# Nanobody substitutions at the interface with Immunity protein 35

The target was Immunity protein 35 from Flavobacteriales.

Target sequence: MLTEQQVIEIAEKYVKKRSAKSKYDLVILDNEAIKKPYGIIFFYNTKKYNDTRNDDDNTLLGNAPFLLENKTGNIVVFGTSKSEEYYIQEYEAGRFTNILGLNSSLE

Starting nanobody, numbered sequentially along the chain: QVQLVESGGGLVQPGGSLRLSCVASGFTFSGLSFRAHGWFRQAPGKEREGLSLIAGDNDGTTSYSDSVKGRFTISRDNAKNTVYLQMNSLKPEDTAVYYCVARLKEGSRTVDYWGQGTQVTVSS

Structure prediction before any mutation:
Amino acid sequence: MLTEQQVIEIAEKYVKKRSAKSKYDLVILDNEAIKKPYGIIFFYNTKKYNDTRNDDDNTLLGNAPFLLENKTGNIVVFGTSKSEEYYIQEYEAGRFTNILGLNSSLE
Amino acid sequence: QVQLVESGGGLVQPGGSLRLSCVASGFTFSGLSFRAHGWFRQAPGKEREGLSLIAGDNDGTTSYSDSVKGRFTISRDNAKNTVYLQMNSLKPEDTAVYYCVARLKEGSRTVDYWGQGTQVTVSS
């Protein structure tokens, strides 16, 4: 079972990796994470949007929230085409497959 | 009911050109909810790759990934509610399913709408 700090560190590395592959400075959004008994759901966006919270800066596409499972350290990628509540419900119902949820931006 | 419909994909030889279209319905590019429109692609076994974006402001600020900069051009026709991707100097590496995407604000949340995709195949 990973500690909360270990979960956060893995999530930050994931976002840094995605940032390095893009032209954007990507960060985990302050105060948006959702804690669950099975892990933490993180949201990310550009540093500019995180700093301004201006709707006009919210132009990054496909930046899906993701769950970091505290038991396995696996990253389950959600989507941007539905609410986070939709994806959480699907995950908790066991309808996410490990293959589709890992390292995928499919919606 | 927001919808995005891509068209213009197909088979083309290396060095060739294609123009993809993305017709939007259920919102307008001048609407207050619209944030951005863009193109992604996904080849079999690869991650979905963002290619280009056009922002919702009247000037239509654009950006491109390094993999397509100088070869692909995104544009928008507000009257037709359509976004285009002009693809020139195509390479076999450009073979993929191409998706258009739009980000809208719906209440306090933002939602990305994705088209169903159009296949582009670059082969000799």

Every structure and outcome here was predicted, and none came from a binding measurement.

## CDR3 and the target surface around D55 and N58

Trial 1 made the substitution T110F in the binder's CDR3, and the modelled interface improved greatly. Threonine had formed a hydrogen bond with target N58. Phenylalanine gave up that bond and lay against both D55 and N58. Even polar residues offer surfaces for a flat ring to cover, and this broader contact probably outweighed the lost bond. The variant became the parent sequence, the running best on which further substitutions were made.

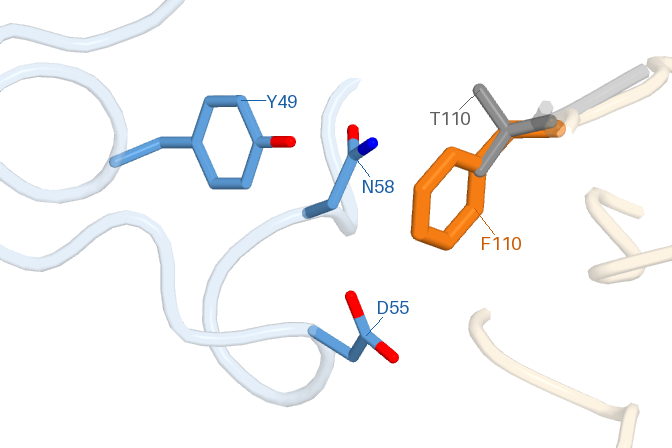
T110F is shown with target Y49, D55 and N58, with the old side chain in gray, the new one in orange and target residues in blue. These views use one predicted model apiece and draw its polar contacts as dashes; the discussion ignores those that don't recur across predictions.

In trial 2, R103Q in CDR3 was predicted to be severely damaging. Arginine had hydrogen-bonded to target N58, N63 and the backbone of L60 while resting against N58 and L61. With glutamine, the binder could not be placed reliably on the target. A shorter, neutral side chain presumably could not replace a guanidinium group, which donates hydrogen bonds in several directions. R103 stayed.

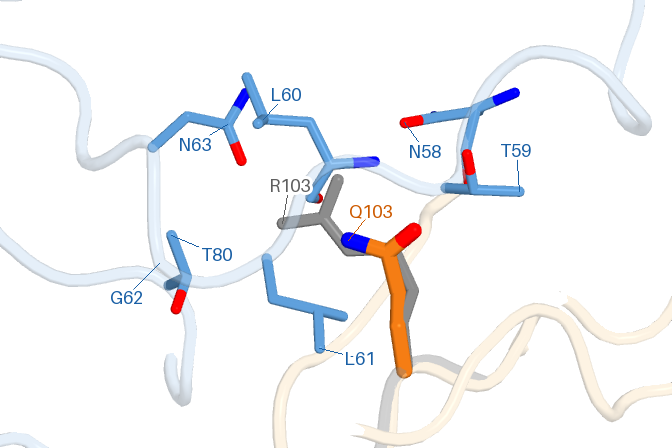
R103Q is overlaid on the parent's pose near target N58, L60, L61 and N63.

Trial 3 tested K105H, also in CDR3, and the modelled interface deteriorated sharply. Lysine had lain along target D55 and formed a salt bridge with it, whereas histidine only grazed it. Being shorter and mostly uncharged at neutral pH, histidine was probably a poor partner for this carboxylate. Binder Y64 gained a backbone hydrogen bond to target K23, while binder R109 lost contact with target S83. Lysine was retained.

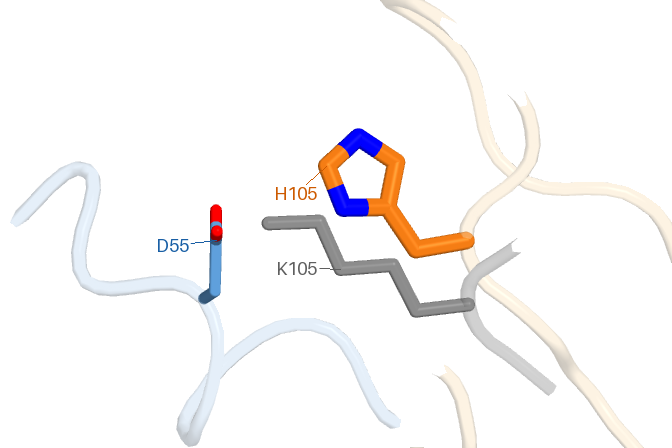
K105H is shown beside target D55.

F110S, in trial 4, was predicted to be damaging. Serine recovered the hydrogen bond to target N58 that threonine had made, but lost the ring's contact with D55 and N58. This supported the inference that covering the patch was worth more than bonding to it through a small hydroxyl side chain. The parent sequence kept F110.

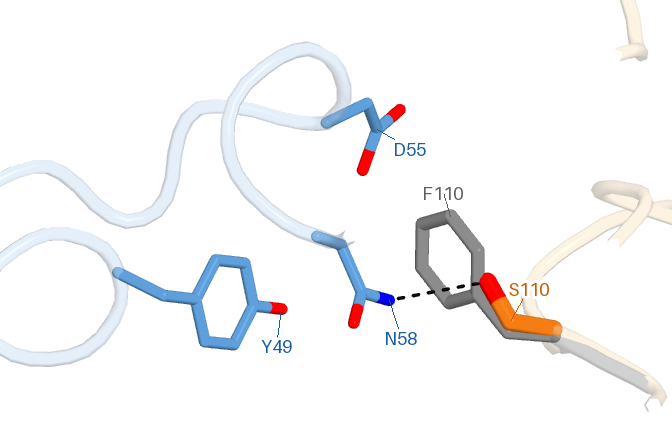
F110S appears with target Y49, D55 and N58.

## CDR3 beside target L61 and the stretch from T80 to E85

With V111Y in trial 5, the modelled interface improved. This CDR3 valine had touched target S81, whereas the longer tyrosine reached K82 and S83 in the same loop. Next to it, binder D112 gained a backbone hydrogen bond to target S81. The benefit may have come from the larger aromatic surface, the neighboring bond or both. Y111 joined F110 in the parent sequence.

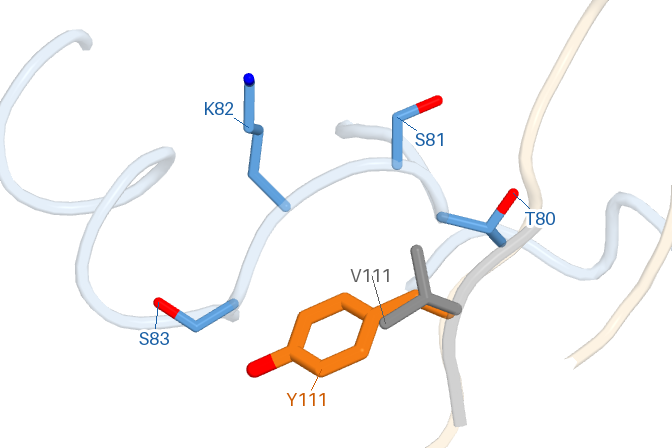
V111Y is shown along target T80, S81, K82 and S83.

Trial 6 introduced R109G in CDR3, which was predicted to be tolerated, with little overall change. Arginine had touched target S83 and formed salt bridges with E84 and E85 in the adjoining helix, while glycine made no persistent contact. Those salt bridges apparently added little, as can happen when charged groups interact almost as well with water. The substitution was not carried forward.

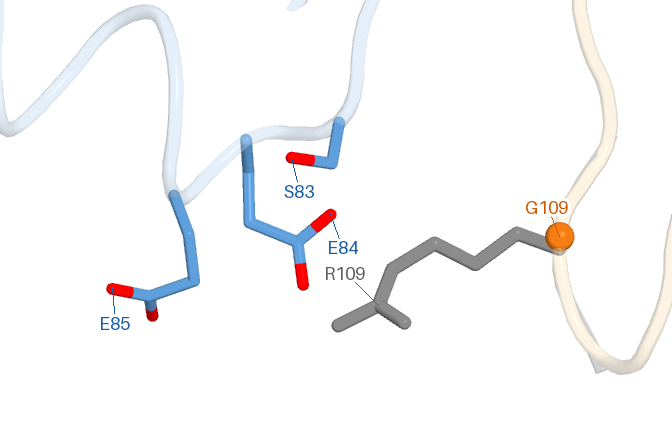
R109G appears beside target S83, E84 and E85.

The modelled interface deteriorated with V101E, the CDR3 substitution of trial 7. Glutamate still touched target L61, as valine had, but placing a charge against a leucine was probably costly. Binder framework residue F40 lost its own contact with L61. Binder Y111 also parted from target S83, and binder D112 lost its bond to target S81, although binder W114 now touched that serine. Valine stayed.

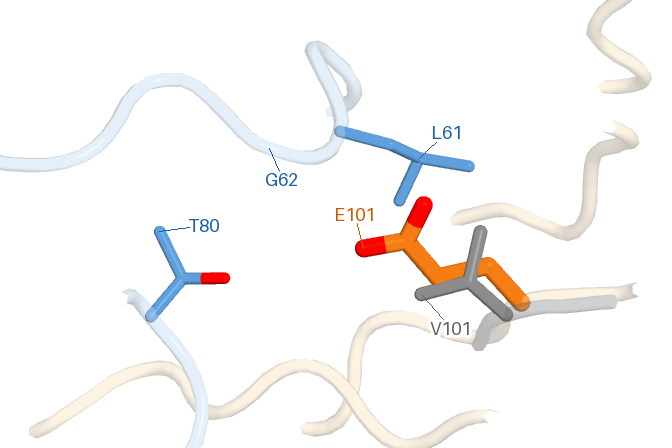
V101E is shown with target L61, G62 and T80.

Trial 8, D112E in CDR3, was predicted to be highly damaging. Aspartate had hydrogen-bonded to target T80 and the backbone of G62, while its own backbone bonded to S81 and the backbone of T80. Glutamate kept the side-chain bonds and touched L61, but lost those made by its backbone. Binder R103 and R109 also lost contact with target L61 and S83, respectively. The extra methylene probably displaced the main chain, so conserving charge was not enough. D112 remained.

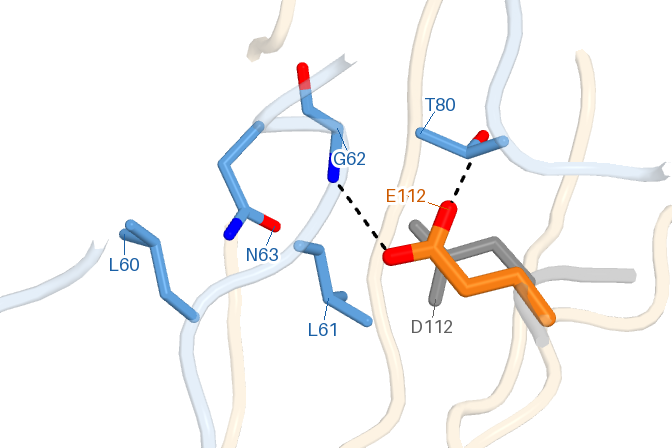
D112E appears among target L60, L61, G62, N63 and T80.

In trial 9, D112T made the modelled interface deteriorate markedly. Threonine preserved the backbone pairing with target T80 but lacked the bonds to G62 and S81. Nearby contacts rearranged: binder R103 met target T59, binder Y111 and Y113 met target S81, and Y111 left S83. These gains apparently could not replace aspartate's hydrogen bonds, and the variant was set aside.

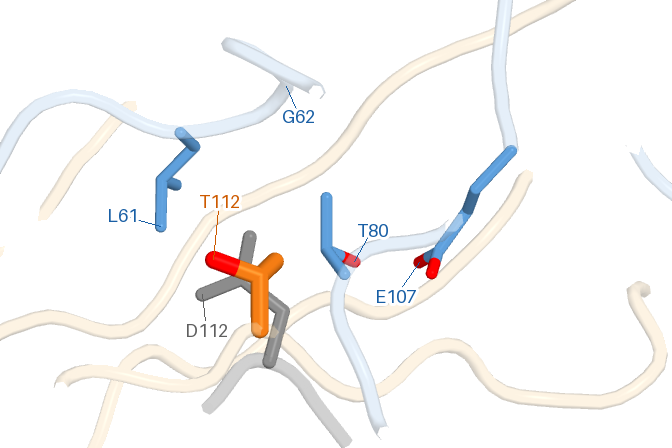
D112T is shown near target L61, G62 and T80.

Trial 10 tried D112Y, and the prediction was that it was severely damaging. No dependable binding arrangement emerged, so tyrosine's contacts could not be assigned. A bulky ring was probably hard to accommodate where the compact carboxylate had linked target G62 and T80. The parent sequence was unchanged.

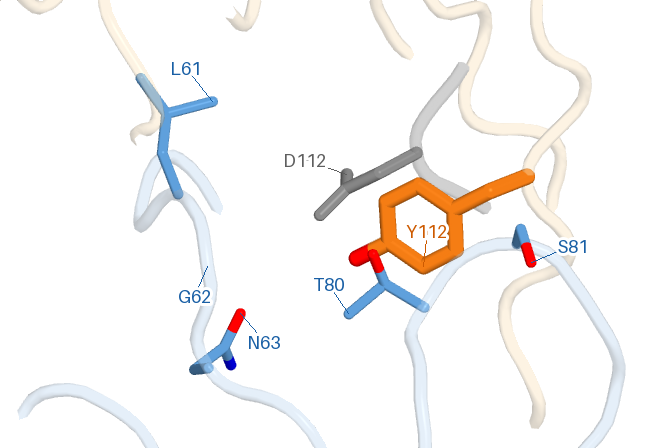
D112Y appears with target L61, G62, N63, T80 and S81.

## The CDR3 loop between positions 103 and 112

R109L followed in trial 11, and the modelled interface deteriorated greatly. Leucine lost arginine's contacts with target S83, E84 and E85, and its backbone bonded to N58 instead. Since glycine had been tolerated, the missing salt bridges were an unlikely explanation. Leucine may instead have rearranged the loop: binder R103 no longer rested against target N58 and L61, nor binder K105 against target D55, although some new contacts formed elsewhere. R109 was kept.

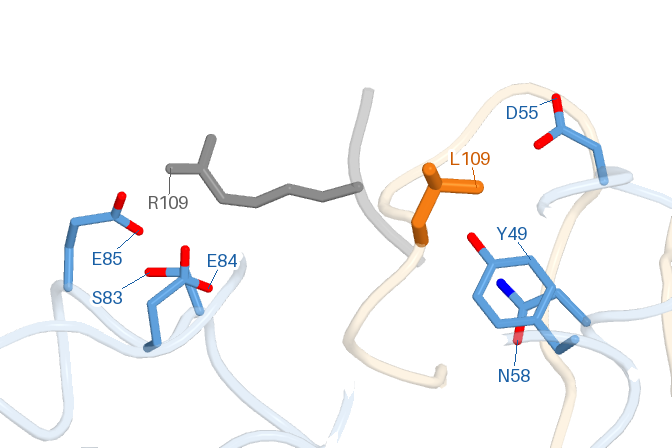
R109L is shown with target D55, N58, S83, E84 and E85.

Trial 12 removed a side chain through F110G, which was predicted to be strongly damaging. Glycine made no lasting contact where the ring had covered target D55 and N58, and the binder shifted on the target. Binder K105 lost D55 altogether, and binder R103 no longer lay against N58. New contacts, including a salt bridge from binder R109 to target E32, did not compensate. The ring, which was retained, may have helped hold its neighbors in place.

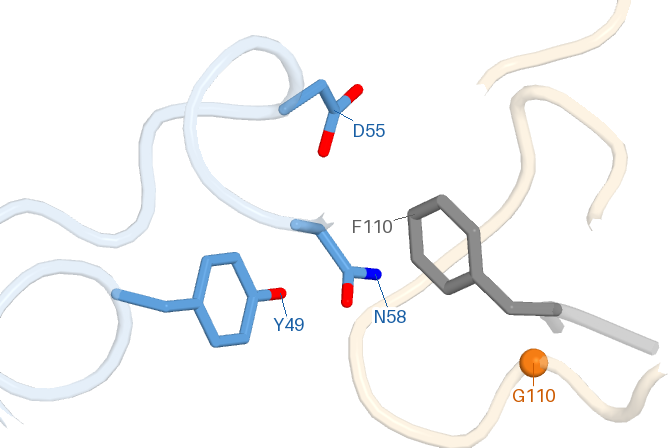
F110G appears near target Y49, D55 and N58.

With R103V in trial 13, the modelled interface deteriorated drastically. As with glutamine, the binder's placement became uncertain. Valine's short, nonpolar side chain could offer none of arginine's hydrogen bonds to target N58, L60 and N63. Together, the two variants suggested that this position needed both reach and multiple hydrogen-bond donors. Arginine stayed.

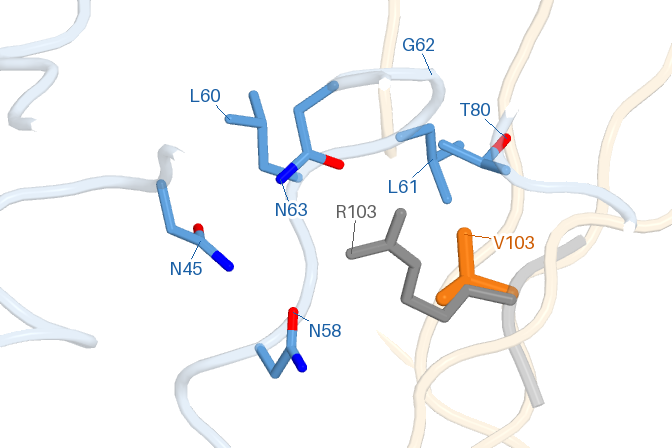
R103V is overlaid on the parent's pose beside target N58, L60, L61 and N63.

In trial 14, D112L was predicted to be very damaging. No reliable complex was obtained from which to read new contacts. Leucine branches at the same carbon as aspartate, but its side chain cannot accept hydrogen bonds, so a roughly similar shape was apparently insufficient beside target G62 and T80. The parent sequence kept D112.

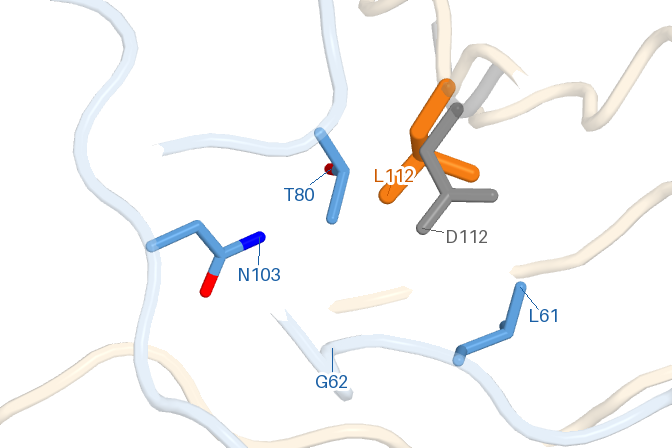
D112L is shown beside target L61, G62 and T80.

## CDR1 and CDR3 across the binding site

Trial 15 made the CDR1 substitution R35K, and the modelled interface improved. Arginine had lain against target D55 and hydrogen-bonded to its backbone. Lysine lost that bond but stayed against D55 and formed a salt bridge with D56, while binder L53 in CDR2 gained contact with target T59. Both side chains are positive, so the benefit probably came from where the charge sat on this acidic patch. K35 entered the parent sequence.

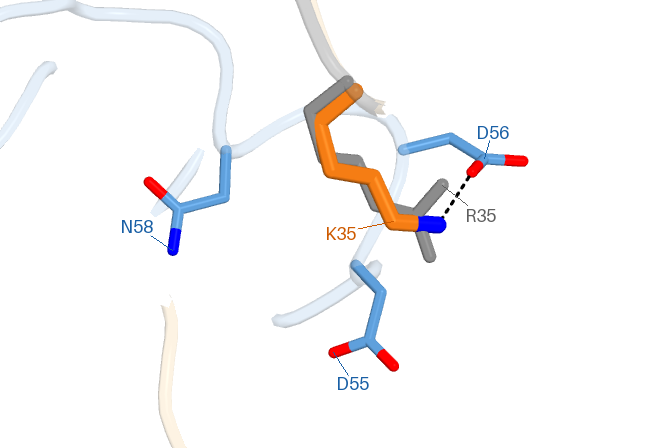
R35K appears with target D55, D56 and N58.

R109H, in trial 16, left the modelled interface about as favorable as before. Histidine only brushed target S83, E84 and E85, in place of arginine's closer contact and salt bridges. Like glycine, it suggested that these charge pairs were dispensable and that leucine's effect had another cause. The parent sequence retained arginine.

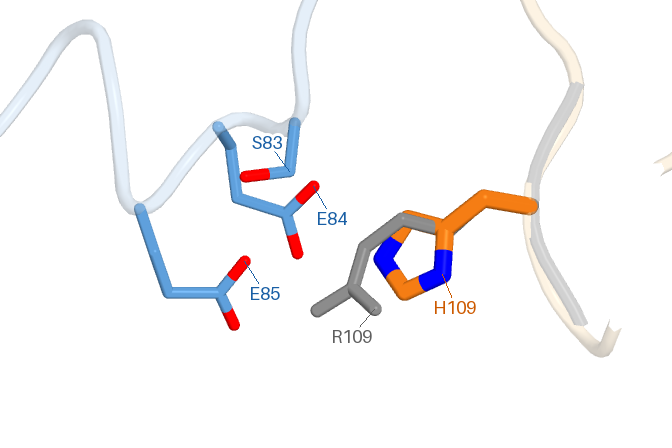
R109H is shown alongside target S83, E84 and E85.

Trial 17 tested A36N in CDR1, a substitution predicted to be damaging. Alanine had sat against target T59, and asparagine exchanged that contact for a hydrogen bond to the backbone of N58. Binder R103 no longer rested on N58, and the framework lost a salt bridge from binder E47 to target K21 and a hydrogen bond from binder S63 to target Y24. The larger side chain may have nudged the binder out of position. Alanine was kept.

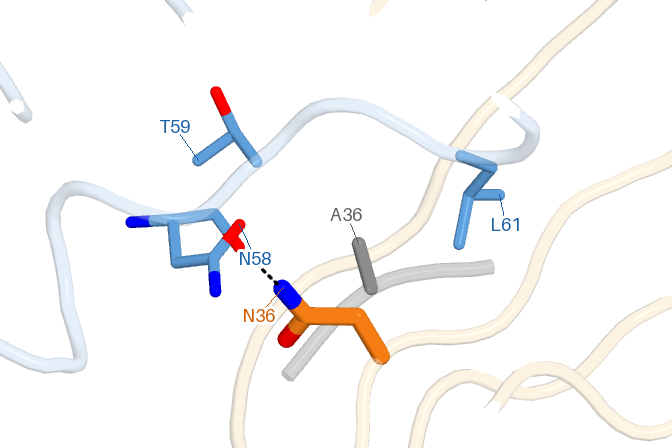
A36N appears beside target N58, T59 and L61.

In trial 18, D112S caused the modelled interface to deteriorate, though less steeply than the other substitutions at this position had. Serine kept the backbone pairing with target T80 and bonded to the backbone of L61, but lost the bonds to G62 and S81. Binder Y111 and Y113 gained contact with target S81, and binder W114 bonded to T80. A small polar residue seemingly allowed a partial replacement network, but D112 stayed.

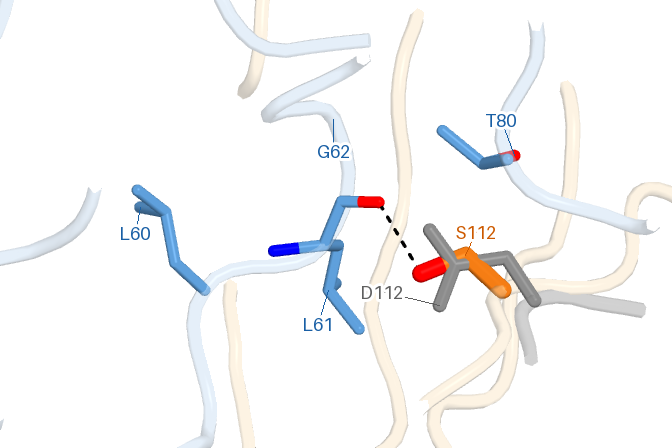
D112S is shown with target L60, L61, G62 and T80.

Trial 19 introduced F110L, which was predicted to be highly damaging. Leucine touched target N58 but not D55. Binder L53, R103 and R109 also lost their close fit against target T59, N58 and S83, respectively. Hydrophobicity alone therefore seemed insufficient: leucine supplied neither the ring's broad face nor the hydrogen bond available to serine and threonine. F110 was retained.

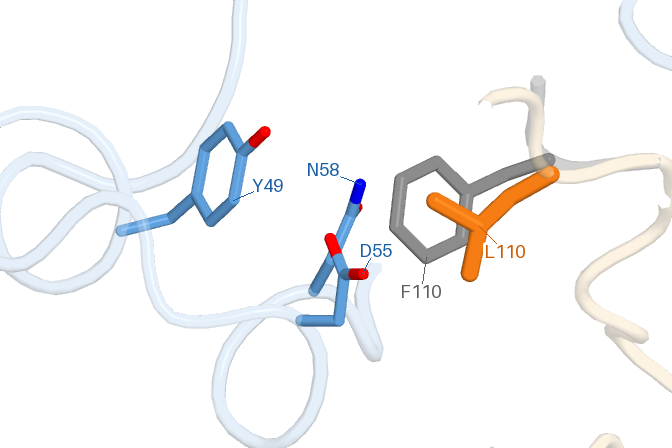
F110L appears alongside target Y49, D55 and N58.

## The interface as a whole

The best design was the parent sequence established in trial 15, carrying R35K, T110F and V111Y. Its modelled interface was greatly improved over the start and was predicted with confidence.

Its sequence was: QVQLVESGGGLVQPGGSLRLSCVASGFTFSGLSFKAHGWFRQAPGKEREGLSLIAGDNDGTTSYSDSVKGRFTISRDNAKNTVYLQMNSLKPEDTAVYYCVARLKEGSRFYDYWGQGTQVTVSS

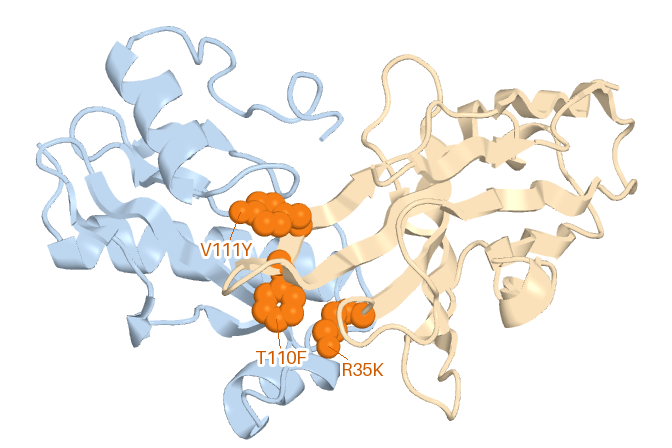
The whole final complex is shown with the target in pale blue, the binder in pale orange and the side chains that differ from the start as orange spheres.

The predictions favored a binder anchored through CDR3. They called for arginine at 103 to reach target N58, L60 and N63, and aspartate at 112 to link target G62 and T80 with its backbone in register. They also favored lysine at 105 against target D55 and an aromatic phenylalanine at 110 across D55 and N58. Around this core, the preferred binder residues were tyrosine at 111 beside target K82, lysine at 35 near target D56, a small alanine at 36 against target T59, and a nonpolar valine at 101, which joined binder F40 and L53 around target L61.

The predictions disfavored a negative charge at binder position 101, a larger polar residue at 36, loss of the ring at 110, and every replacement tried at 103, 105 and 112, even glutamate for aspartate. Position 109 was more permissive, accepting arginine, glycine or histidine, but the modelled interface fared much better without leucine there.